# Fitting an antibody Fv to dihydroneopterin aldolase

This site on dihydroneopterin aldolase poses a problem of mixed chemistry. Its helices and loops set aromatic and aliphatic side chains among acidic and basic ones, so a binder has to cover greasy surface without stranding a charge away from water.

Target sequence: MSVRMIARGIAVEMYVGIRDFEYQTPQTVIVNVEAEAALAYRPRDIGECLDYTRMCDFVHAWKDRPHTELVETLLFDVVEFCFADARVTRVDVEILKPTVIAQADAVGVGMRVTRADYQQLRVNRSAT

Starting Fv: VH: DVQLQESGPSLVKPSQTLSLTCSVTGDYFGSLSKSWIRKFPGNRLEYMGYVALGGPTIYNPSLKSRISITRDTSKNQYYLDLNSVTTEDTATYYCANTYQAYWGQGTLVTVSA VL: DIVLTQSPATLSVTPGNSVSLSCRASQSVEFNLHWYQQKSHESPRLLIKYVFILLSGIPSRFRGRGRGTRFRLSINSVETEDFGMYFCQQMSRQNTTFGGGTKLEIK

Predicted starting complex, target first:
Amino acid sequence: MSVRMIARGIAVEMYVGIRDFEYQTPQTVIVNVEAEAALAYRPRDIGECLDYTRMCDFVHAWKDRPHTELVETLLFDVVEFCFADARVTRVDVEILKPTVIAQADAVGVGMRVTRADYQQLRVNRSAT
Amino acid sequence: DVQLQESGPSLVKPSQTLSLTCSVTGDYFGSLSKSWIRKFPGNRLEYMGYVALGGPTIYNPSLKSRISITRDTSKNQYYLDLNSVTTEDTATYYCANTYQAYWGQGTLVTVSA
Amino acid sequence: DIVLTQSPATLSVTPGNSVSLSCRASQSVEFNLHWYQQKSHESPRLLIKYVFILLSGIPSRFRGRGRGTRFRLSINSVETEDFGMYFCQQMSRQNTTFGGGTKLEIK
Repeated sequence: MSVRMIARGIAVEMYVGIRDFEYQTPQTVIVNVEAEAALAYRPRDIGECLDYTRMCDFVHAWKDRPHTELVETLLFDVVEFCFADARVTRVDVEILKPTVIAQADAVGVGMRVTRADYQQLRVNRSAT
Repeated sequence: DVQLQESGPSLVKPSQTLSLTCSVTGDYFGSLSKSWIRKFPGNRLEYMGYVALGGPTIYNPSLKSRISITRDTSKNQYYLDLNSVTTEDTATYYCANTYQAYWGQGTLVTVSA
Repeated sequence: DIVLTQSPATLSVTPGNSVSLSCRASQSVEFNLHWYQQKSHESPRLLIKYVFILLSGIPSRFRGRGRGTRFRLSINSVETEDFGMYFCQQMSRQNTTFGGGTKLEIK
């Protein structure tokens, strides 16, 4: 049995990217995220599940960050934020920039990460 | 492995320009902006500013009139120039990639006559 | 500028006991608050980013909490390697500022 925290369409205006115009003007960034936790059936623990309000607030705080050059940094930030809760077993995240390319409505990157994947990622990043 | 190393003079006279170099290795994908931070005697840290890959620099307003941060991407080097120094600029100077948690070892610069 | 006020300035503790360090921001930084450790003759080391996220290799006895203007760093069962300076930091596009630090020392 699992519980999923779902937050889609979290929008934030922030400075992101490496093109000259991107340093001068903020862009809308859209975050779609789902975090899954394996829960035993225990009704009084439900209120301690993942808090999608904290996820939205975390993303909205990006408006105050210094310029972020790589969108992949934001992916890892969301993944790490979700996995800070030890009960989380899987995170699906995508980050989109609407209307950046004339041939597409939005472009972006995404990740699907299990806790096993996450543990391996931390080992690899620690070694670098 | 990301490595940052500061270099430059350890002694600078008042009214001169303090010039430091940060040499970076291993930082190809996760750490494009570089920052300068200094630590004064008494353990106070001050963020001085940064330079981004695309060229903008952001400076601490208290230093804006005296500071220049530049880079040479072909050498993967980042430079700090601080003009018109006084003894109050005596500090350990660090370059860092603060979003990625990598700091140089620091270099002590003493400003004295 | 956003001023970060750390307290206490010095904290004496016997190894094995737990401690909590405080950082207060003059205005809300939401979750954009980070914790650094600096030991003598070493560079600062990032322990926790965005209030809660332990960097790889940081022991689980370190925990962060807070939001907005009030933040805490907890160390459960302090070990001898934990002594040193601890700084909070906020980062924003307009500025980046550090707290004044808390020295954690052996009692």

Numbering runs sequentially along each chain and follows no antibody scheme. Each effect rests on how a structure prediction rates the interface, so structures and outcomes alike are computed, not measured. Every variant is compared with its parent, the best design so far. The first parent, the starting Fv, has no reliable placement on the target.

## Variant 1: heavy-chain S33N

This substitution trades a small hydroxyl in CDR-H1 for a larger amide. The serine has no known contacts. Predicted affinity falls. The variant cannot be placed reliably either, so there is no structural explanation, and the serine stays.

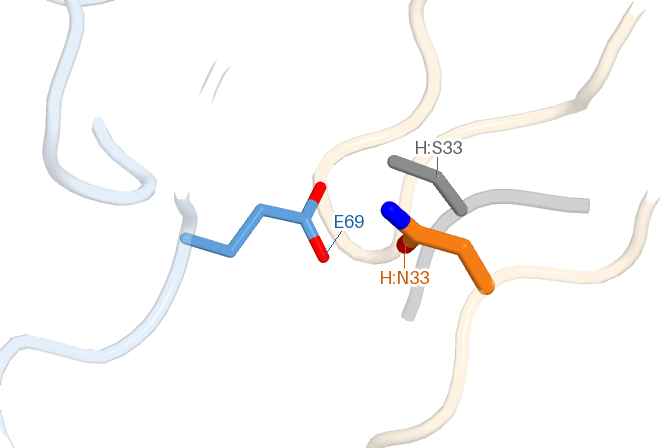
Heavy-chain S33N near target E69, with the old side chain in gray, the new one in orange and the target in blue. In every panel, a dashed line is a polar contact in that particular model; some don't hold up in repeat predictions, and the text doesn't count them.

## Variant 2: light-chain F31L+R93K

Leucine replaces a ring in CDR-L1, and lysine replaces arginine in CDR-L3, with no partners established for either original residue. The modelled interaction gets weaker, and the pose remains uncertain. Keeping hydrophobicity at one position and charge at the other is not enough, though either substitution could be responsible. Both are dropped.

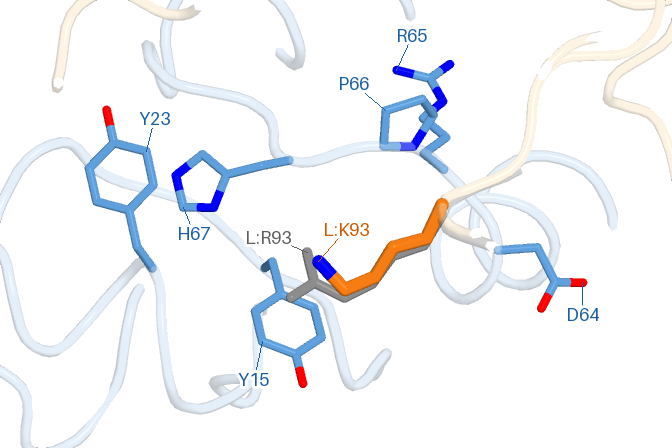
Light-chain R93K with target Y15, Y23 and D64 through H67.

## Variant 3: heavy-chain A52I + light-chain R93Y

Here a CDR-H2 alanine becomes a branched hydrophobe while the CDR-L3 arginine becomes aromatic. Neither has assignable contacts in the parent. Predicted affinity is lower. No dependable pose emerges, the two effects cannot be separated, and the parent is unchanged.

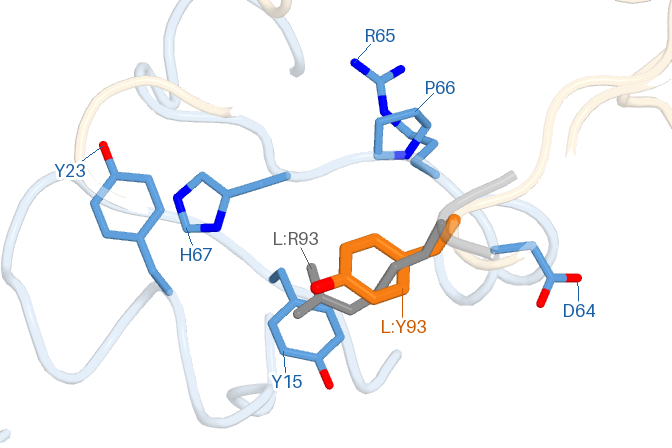
Light-chain R93Y beside target Y15, D64 and P66.

## Variant 4: light-chain F52Y

Tyrosine adds a hydroxyl to a CDR-L2 ring whose partners are undefined. Predicted affinity stays about the same. Since neither design is confidently placed, this says little about how a hydroxyl would fare in a formed interface. Phenylalanine is retained.

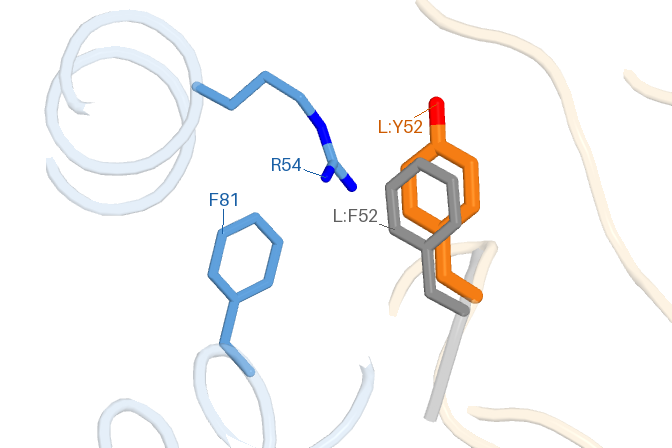
Light-chain F52Y near target R54 and F81.

## Variant 5: light-chain R93Q

The arginine, still without defined contacts, now changes alone to a neutral polar residue. The result is a weaker modelled interaction, again without a settled pose. Its charge or its reach may matter, but there are no contacts to show which. Arginine remains.

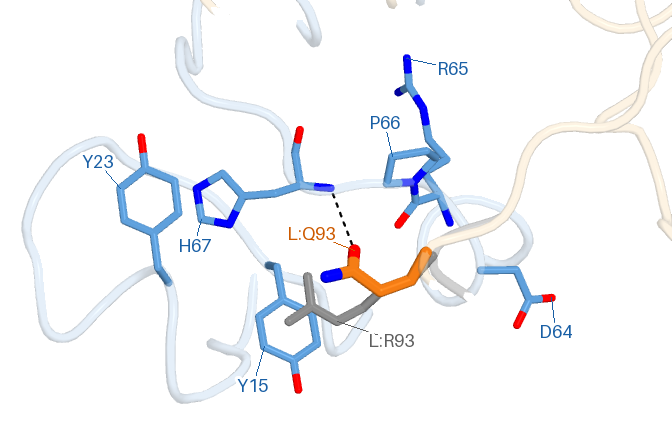
Light-chain R93Q with target Y15, D64 and R65.

## Variant 6: heavy-chain A52N

An amide replaces the small CDR-H2 alanine, which has no identifiable partner. Predicted affinity rises, and this variant becomes the parent.

The Fv now has an interpretable pose, with heavy-chain N52 resting against target Y23. Asparagine plausibly suits this spot because it reaches further than alanine and can lie against a ring while staying compatible with polar surroundings.

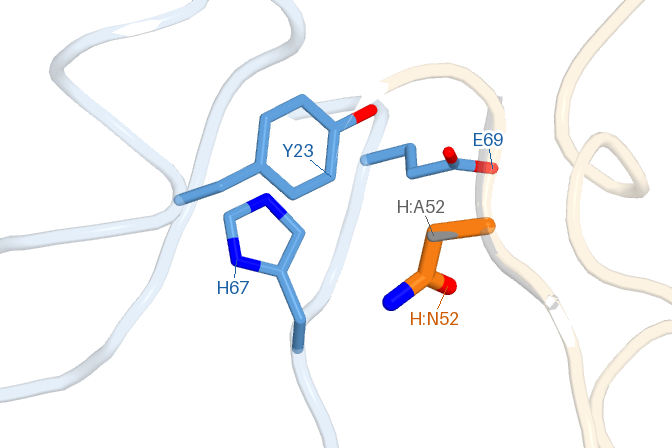
Heavy-chain A52N among target Y23, H67 and E69.

## Variant 7: light-chain R93Y

Tyrosine is now tried on its own. In the new parent, light-chain R93 lies against target Y15, and its backbone hydrogen-bonds to the backbone of target D64. Predicted affinity falls sharply, and the pose becomes unreliable.

Tyrosine could in principle make the same backbone bond, so the side chain is the likelier cause. Together with the glutamine result, this suggests a preference for arginine's long arm and flat, charged tip. The substitution is discarded.

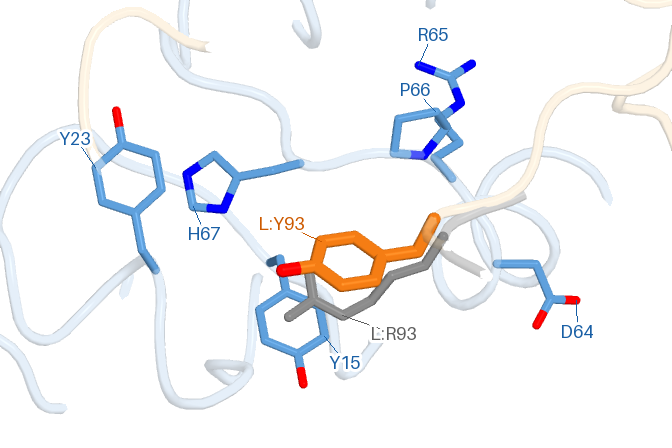
Light-chain R93Y with target Y15, Y23, D64 and H67.

## Variant 8: light-chain I53Y

This CDR-L2 isoleucine nestles against target F58, E80 and F81, and tyrosine puts a longer, flatter group there. The modelled interaction gets much weaker. No trustworthy pose survives, but a reasonable inference is that the ring is too large for the space beside the two target phenylalanines. Isoleucine stays.

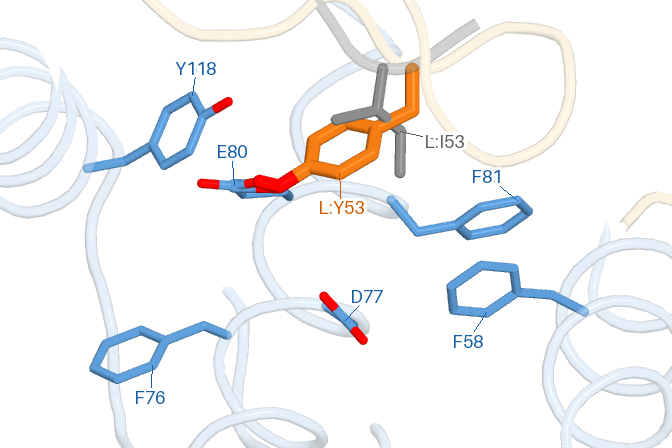
Light-chain I53Y near target F58, D77, E80 and F81.

## Variant 9: light-chain Y50R

Arginine replaces a CDR-L2 tyrosine that contacts target F58 and R65 and hydrogen-bonds to the latter. Predicted affinity is far lower, and the Fv loses its defined placement. Bringing a positive charge close to target R65, while removing a ring from F58, is probably a poor exchange. The parent stands.

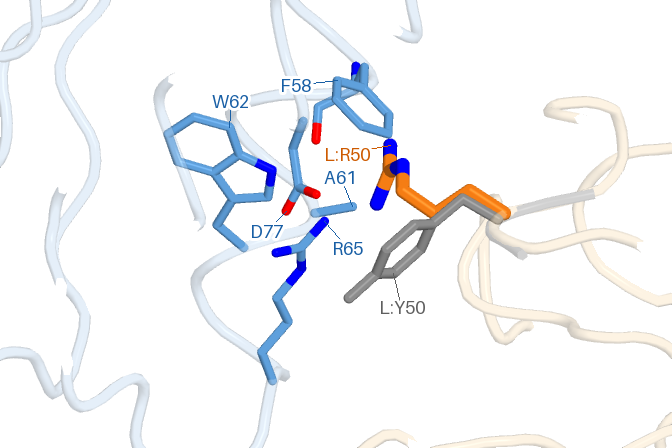
Light-chain Y50R laid onto the parent's pose, with target F58, R65 and D77.

## Variant 10: light-chain Y50T+L55M

The same tyrosine, partner to target F58 and R65, shrinks to threonine. Light-chain L55, whose backbone hydrogen-bonds to target R122, becomes methionine. The modelled interaction gets stronger, and both substitutions carry forward.

Light-chain T50 still touches target F58 but gives up R65, while M55 only grazes target R122. Nearby, light-chain F52 gains contact with target A84. A small, neutral residue at position 50 may let the loop settle without the repulsion expected of arginine, although neither substitution is tested alone.

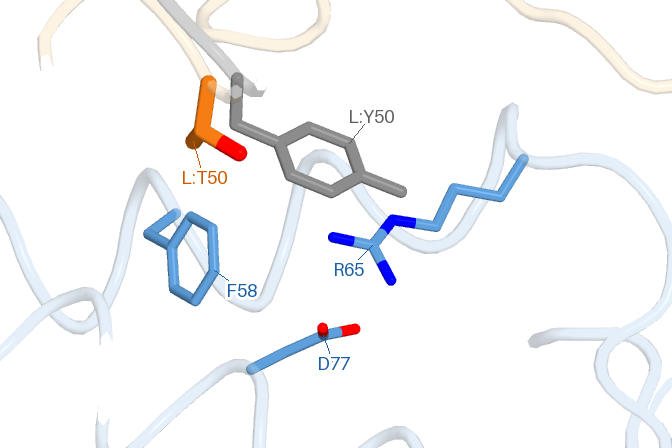
Light-chain Y50T with target F58, R65 and D77.

## Variant 11: light-chain F31M

Flexible methionine replaces a CDR-L1 ring that sits against target D57 and F58. There is little change in predicted affinity, so the parent is kept.

Methionine holds both contacts. Elsewhere, the heavy-chain G54 backbone gains a hydrogen bond to target E69, and light-chain E30 forms a salt bridge with target K63 but also approaches the like-charged D64. Light-chain R67 loses its packing against target D57. These shifts may roughly cancel.

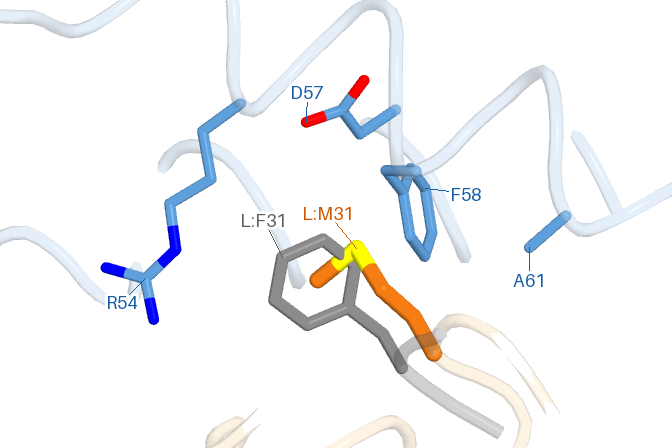
Light-chain F31M beside target R54, D57, F58 and A61.

## Variant 12: heavy-chain G55V+Y102A

Both original residues are peripheral: G55 in CDR-H2 brushes target Y23, and Y102 in CDR-H3 just reaches target R125. Predicted affinity falls steeply, leaving no reliable pose, and the pair is rejected.

Such light contacts do not explain the loss. Valine may disallow a turn that glycine permits, or the tyrosine may support the Fv's own structure.

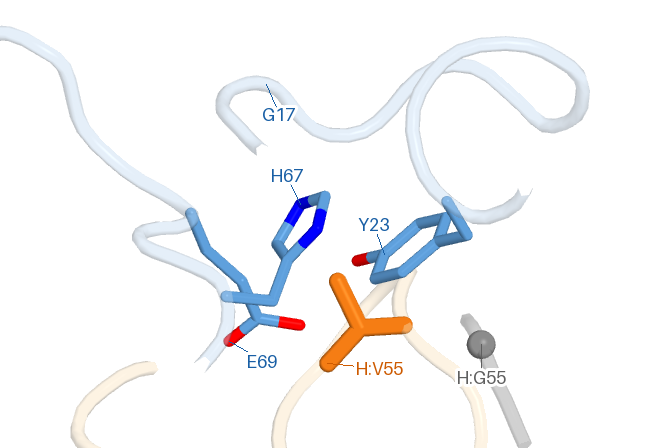
Heavy-chain G55V superposed on the parent's pose, near target G17, Y23, H67 and E69.

## Variant 13: heavy-chain G54N + light-chain F31M

In the parent, the glycine backbone hydrogen-bonds to target Y23, and the phenylalanine meets target D57 and F58. The modelled interaction is about as strong as before, and neither substitution is adopted.

Methionine again preserves its contacts. The heavy-chain N54 backbone bonds to target E69, while neighbouring G55 takes over the bond to target Y23. Heavy-chain Y102 gains packing and a hydrogen bond at target S126, but heavy-chain D1 loses packing against target T128, as does light-chain R67 against target D57. Contacts seem to be redistributed without net benefit.

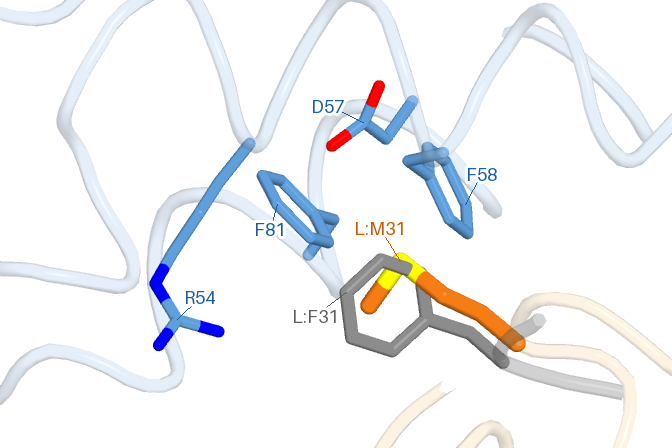
Light-chain F31M with target R54, D57, F58 and F81.

## Variant 14: heavy-chain N52V

The asparagine now touches both target Y23 and E69. Valine is similar in size, but nonpolar and branched near the backbone. Predicted affinity is much lower, and the placement becomes uncertain.

Asparagine therefore outperforms both alanine and valine, and it stays. The position probably needs polarity beside the target carboxylate, or a loop shape that branching disturbs. The earlier isoleucine variant agrees, though it carries a second substitution.

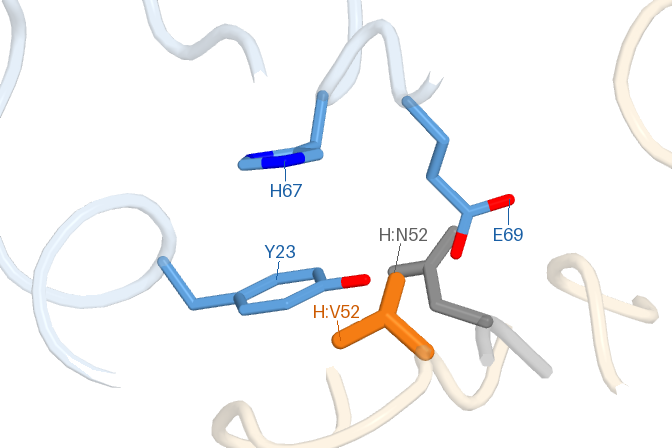
Heavy-chain N52V among target Y23, H67 and E69.

## Variant 15: heavy-chain T98L

Leucine replaces a CDR-H3 threonine that makes no persistent contact with the target. Predicted affinity rises substantially, making this the new parent.

Leucine has no steady target contact either, and the differences appear in the light chain. Light-chain F31 leaves target D57 and gains R54 and F81, arguably better company for an aromatic ring. Less favorably, light-chain E30 approaches the like-charged target D57, and light-chain N32 loses its hydrogen bond to the backbone of target A61. The benefit seems indirect, perhaps through packing within the Fv, and the contacts do not fully explain its size.

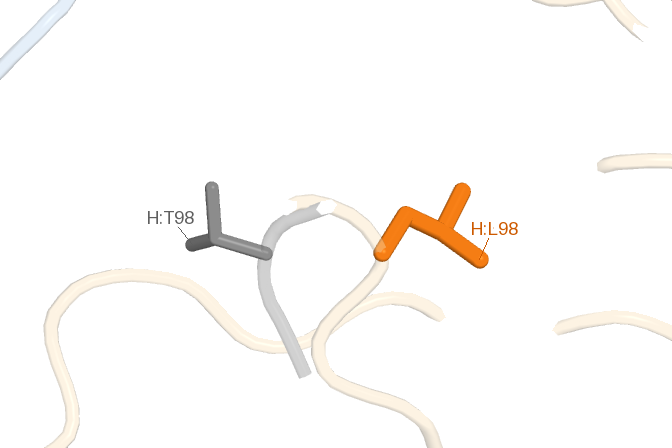
Heavy-chain T98L, with no target residue close enough to draw.

## Variant 16: light-chain F52I

This CDR-L2 ring lies against target F81 and A84, and isoleucine offers a smaller, branched hydrophobe in its place. The modelled interaction becomes far weaker, so phenylalanine stays.

Isoleucine touches the same two residues, but light-chain K49 loses packing against target E80. Light-chain F31 returns to target D57, N32 regains its bond to target A61, and I53 picks up target F81. The flat ring may be needed to seat the light chain, something hydrophobicity alone apparently cannot do.

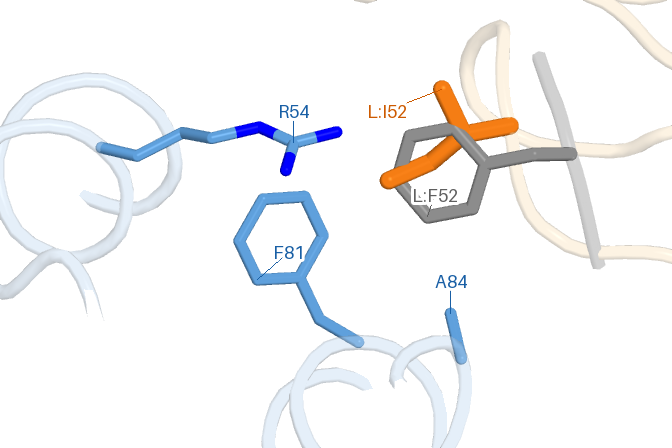
Light-chain F52I near target R54, F81 and A84.

## What the predictions favor at this site

The best design carries heavy-chain A52N+T98L and light-chain Y50T+L55M. Its predicted affinity is far higher than that of the starting Fv, although confidence in its modelled interface is only moderate.

Final Fv: VH: DVQLQESGPSLVKPSQTLSLTCSVTGDYFGSLSKSWIRKFPGNRLEYMGYVNLGGPTIYNPSLKSRISITRDTSKNQYYLDLNSVTTEDTATYYCANLYQAYWGQGTLVTVSA VL: DIVLTQSPATLSVTPGNSVSLSCRASQSVEFNLHWYQQKSHESPRLLIKTVFILMSGIPSRFRGRGRGTRFRLSINSVETEDFGMYFCQQMSRQNTTFGGGTKLEIK

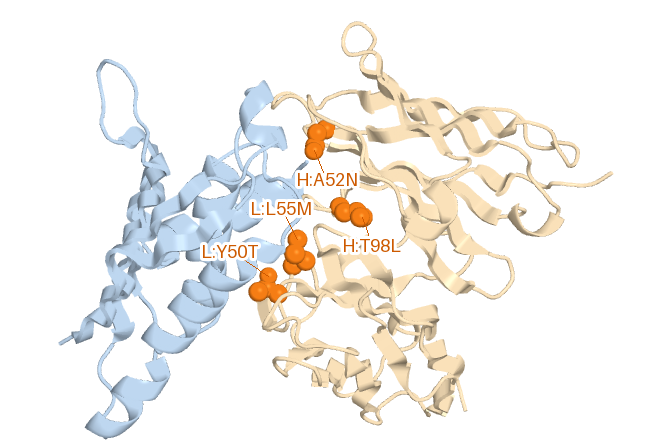
The final complex, with the target in pale blue, the binder in pale orange and side chains that differ from the start as orange spheres.

On the target's helical patch around F58, F81 and A84, the predictions favor closely fitted packing from the light chain. That means an aromatic ring at 52, a compact hydrophobe at 53 beside target E80, and phenylalanine or methionine at 31. A small neutral residue suits position 50, at least alongside M55. Framework residues flank this patch with salt bridges, light-chain K49 to target E80 and light-chain R67 to target D57.

Around the target's loops, the favored residues are asparagine at heavy-chain 52, against target Y23 and E69, and arginine at light-chain 93, against target Y15. Backbone hydrogen bonds from heavy-chain L53 and G54 reinforce this region, while heavy-chain Y50 and light-chain M91 cover target P66. Behind the interface, leucine is preferred to threonine at heavy-chain 98.

The predictions argue against a positive charge at light-chain 50, a bulky ring at light-chain 53, replacing light-chain R93, and branched hydrophobes at position 52 of either chain. They also call for care with residues that hardly meet the target, since changing heavy-chain G55 and Y102 together is enough to unsettle the modelled complex.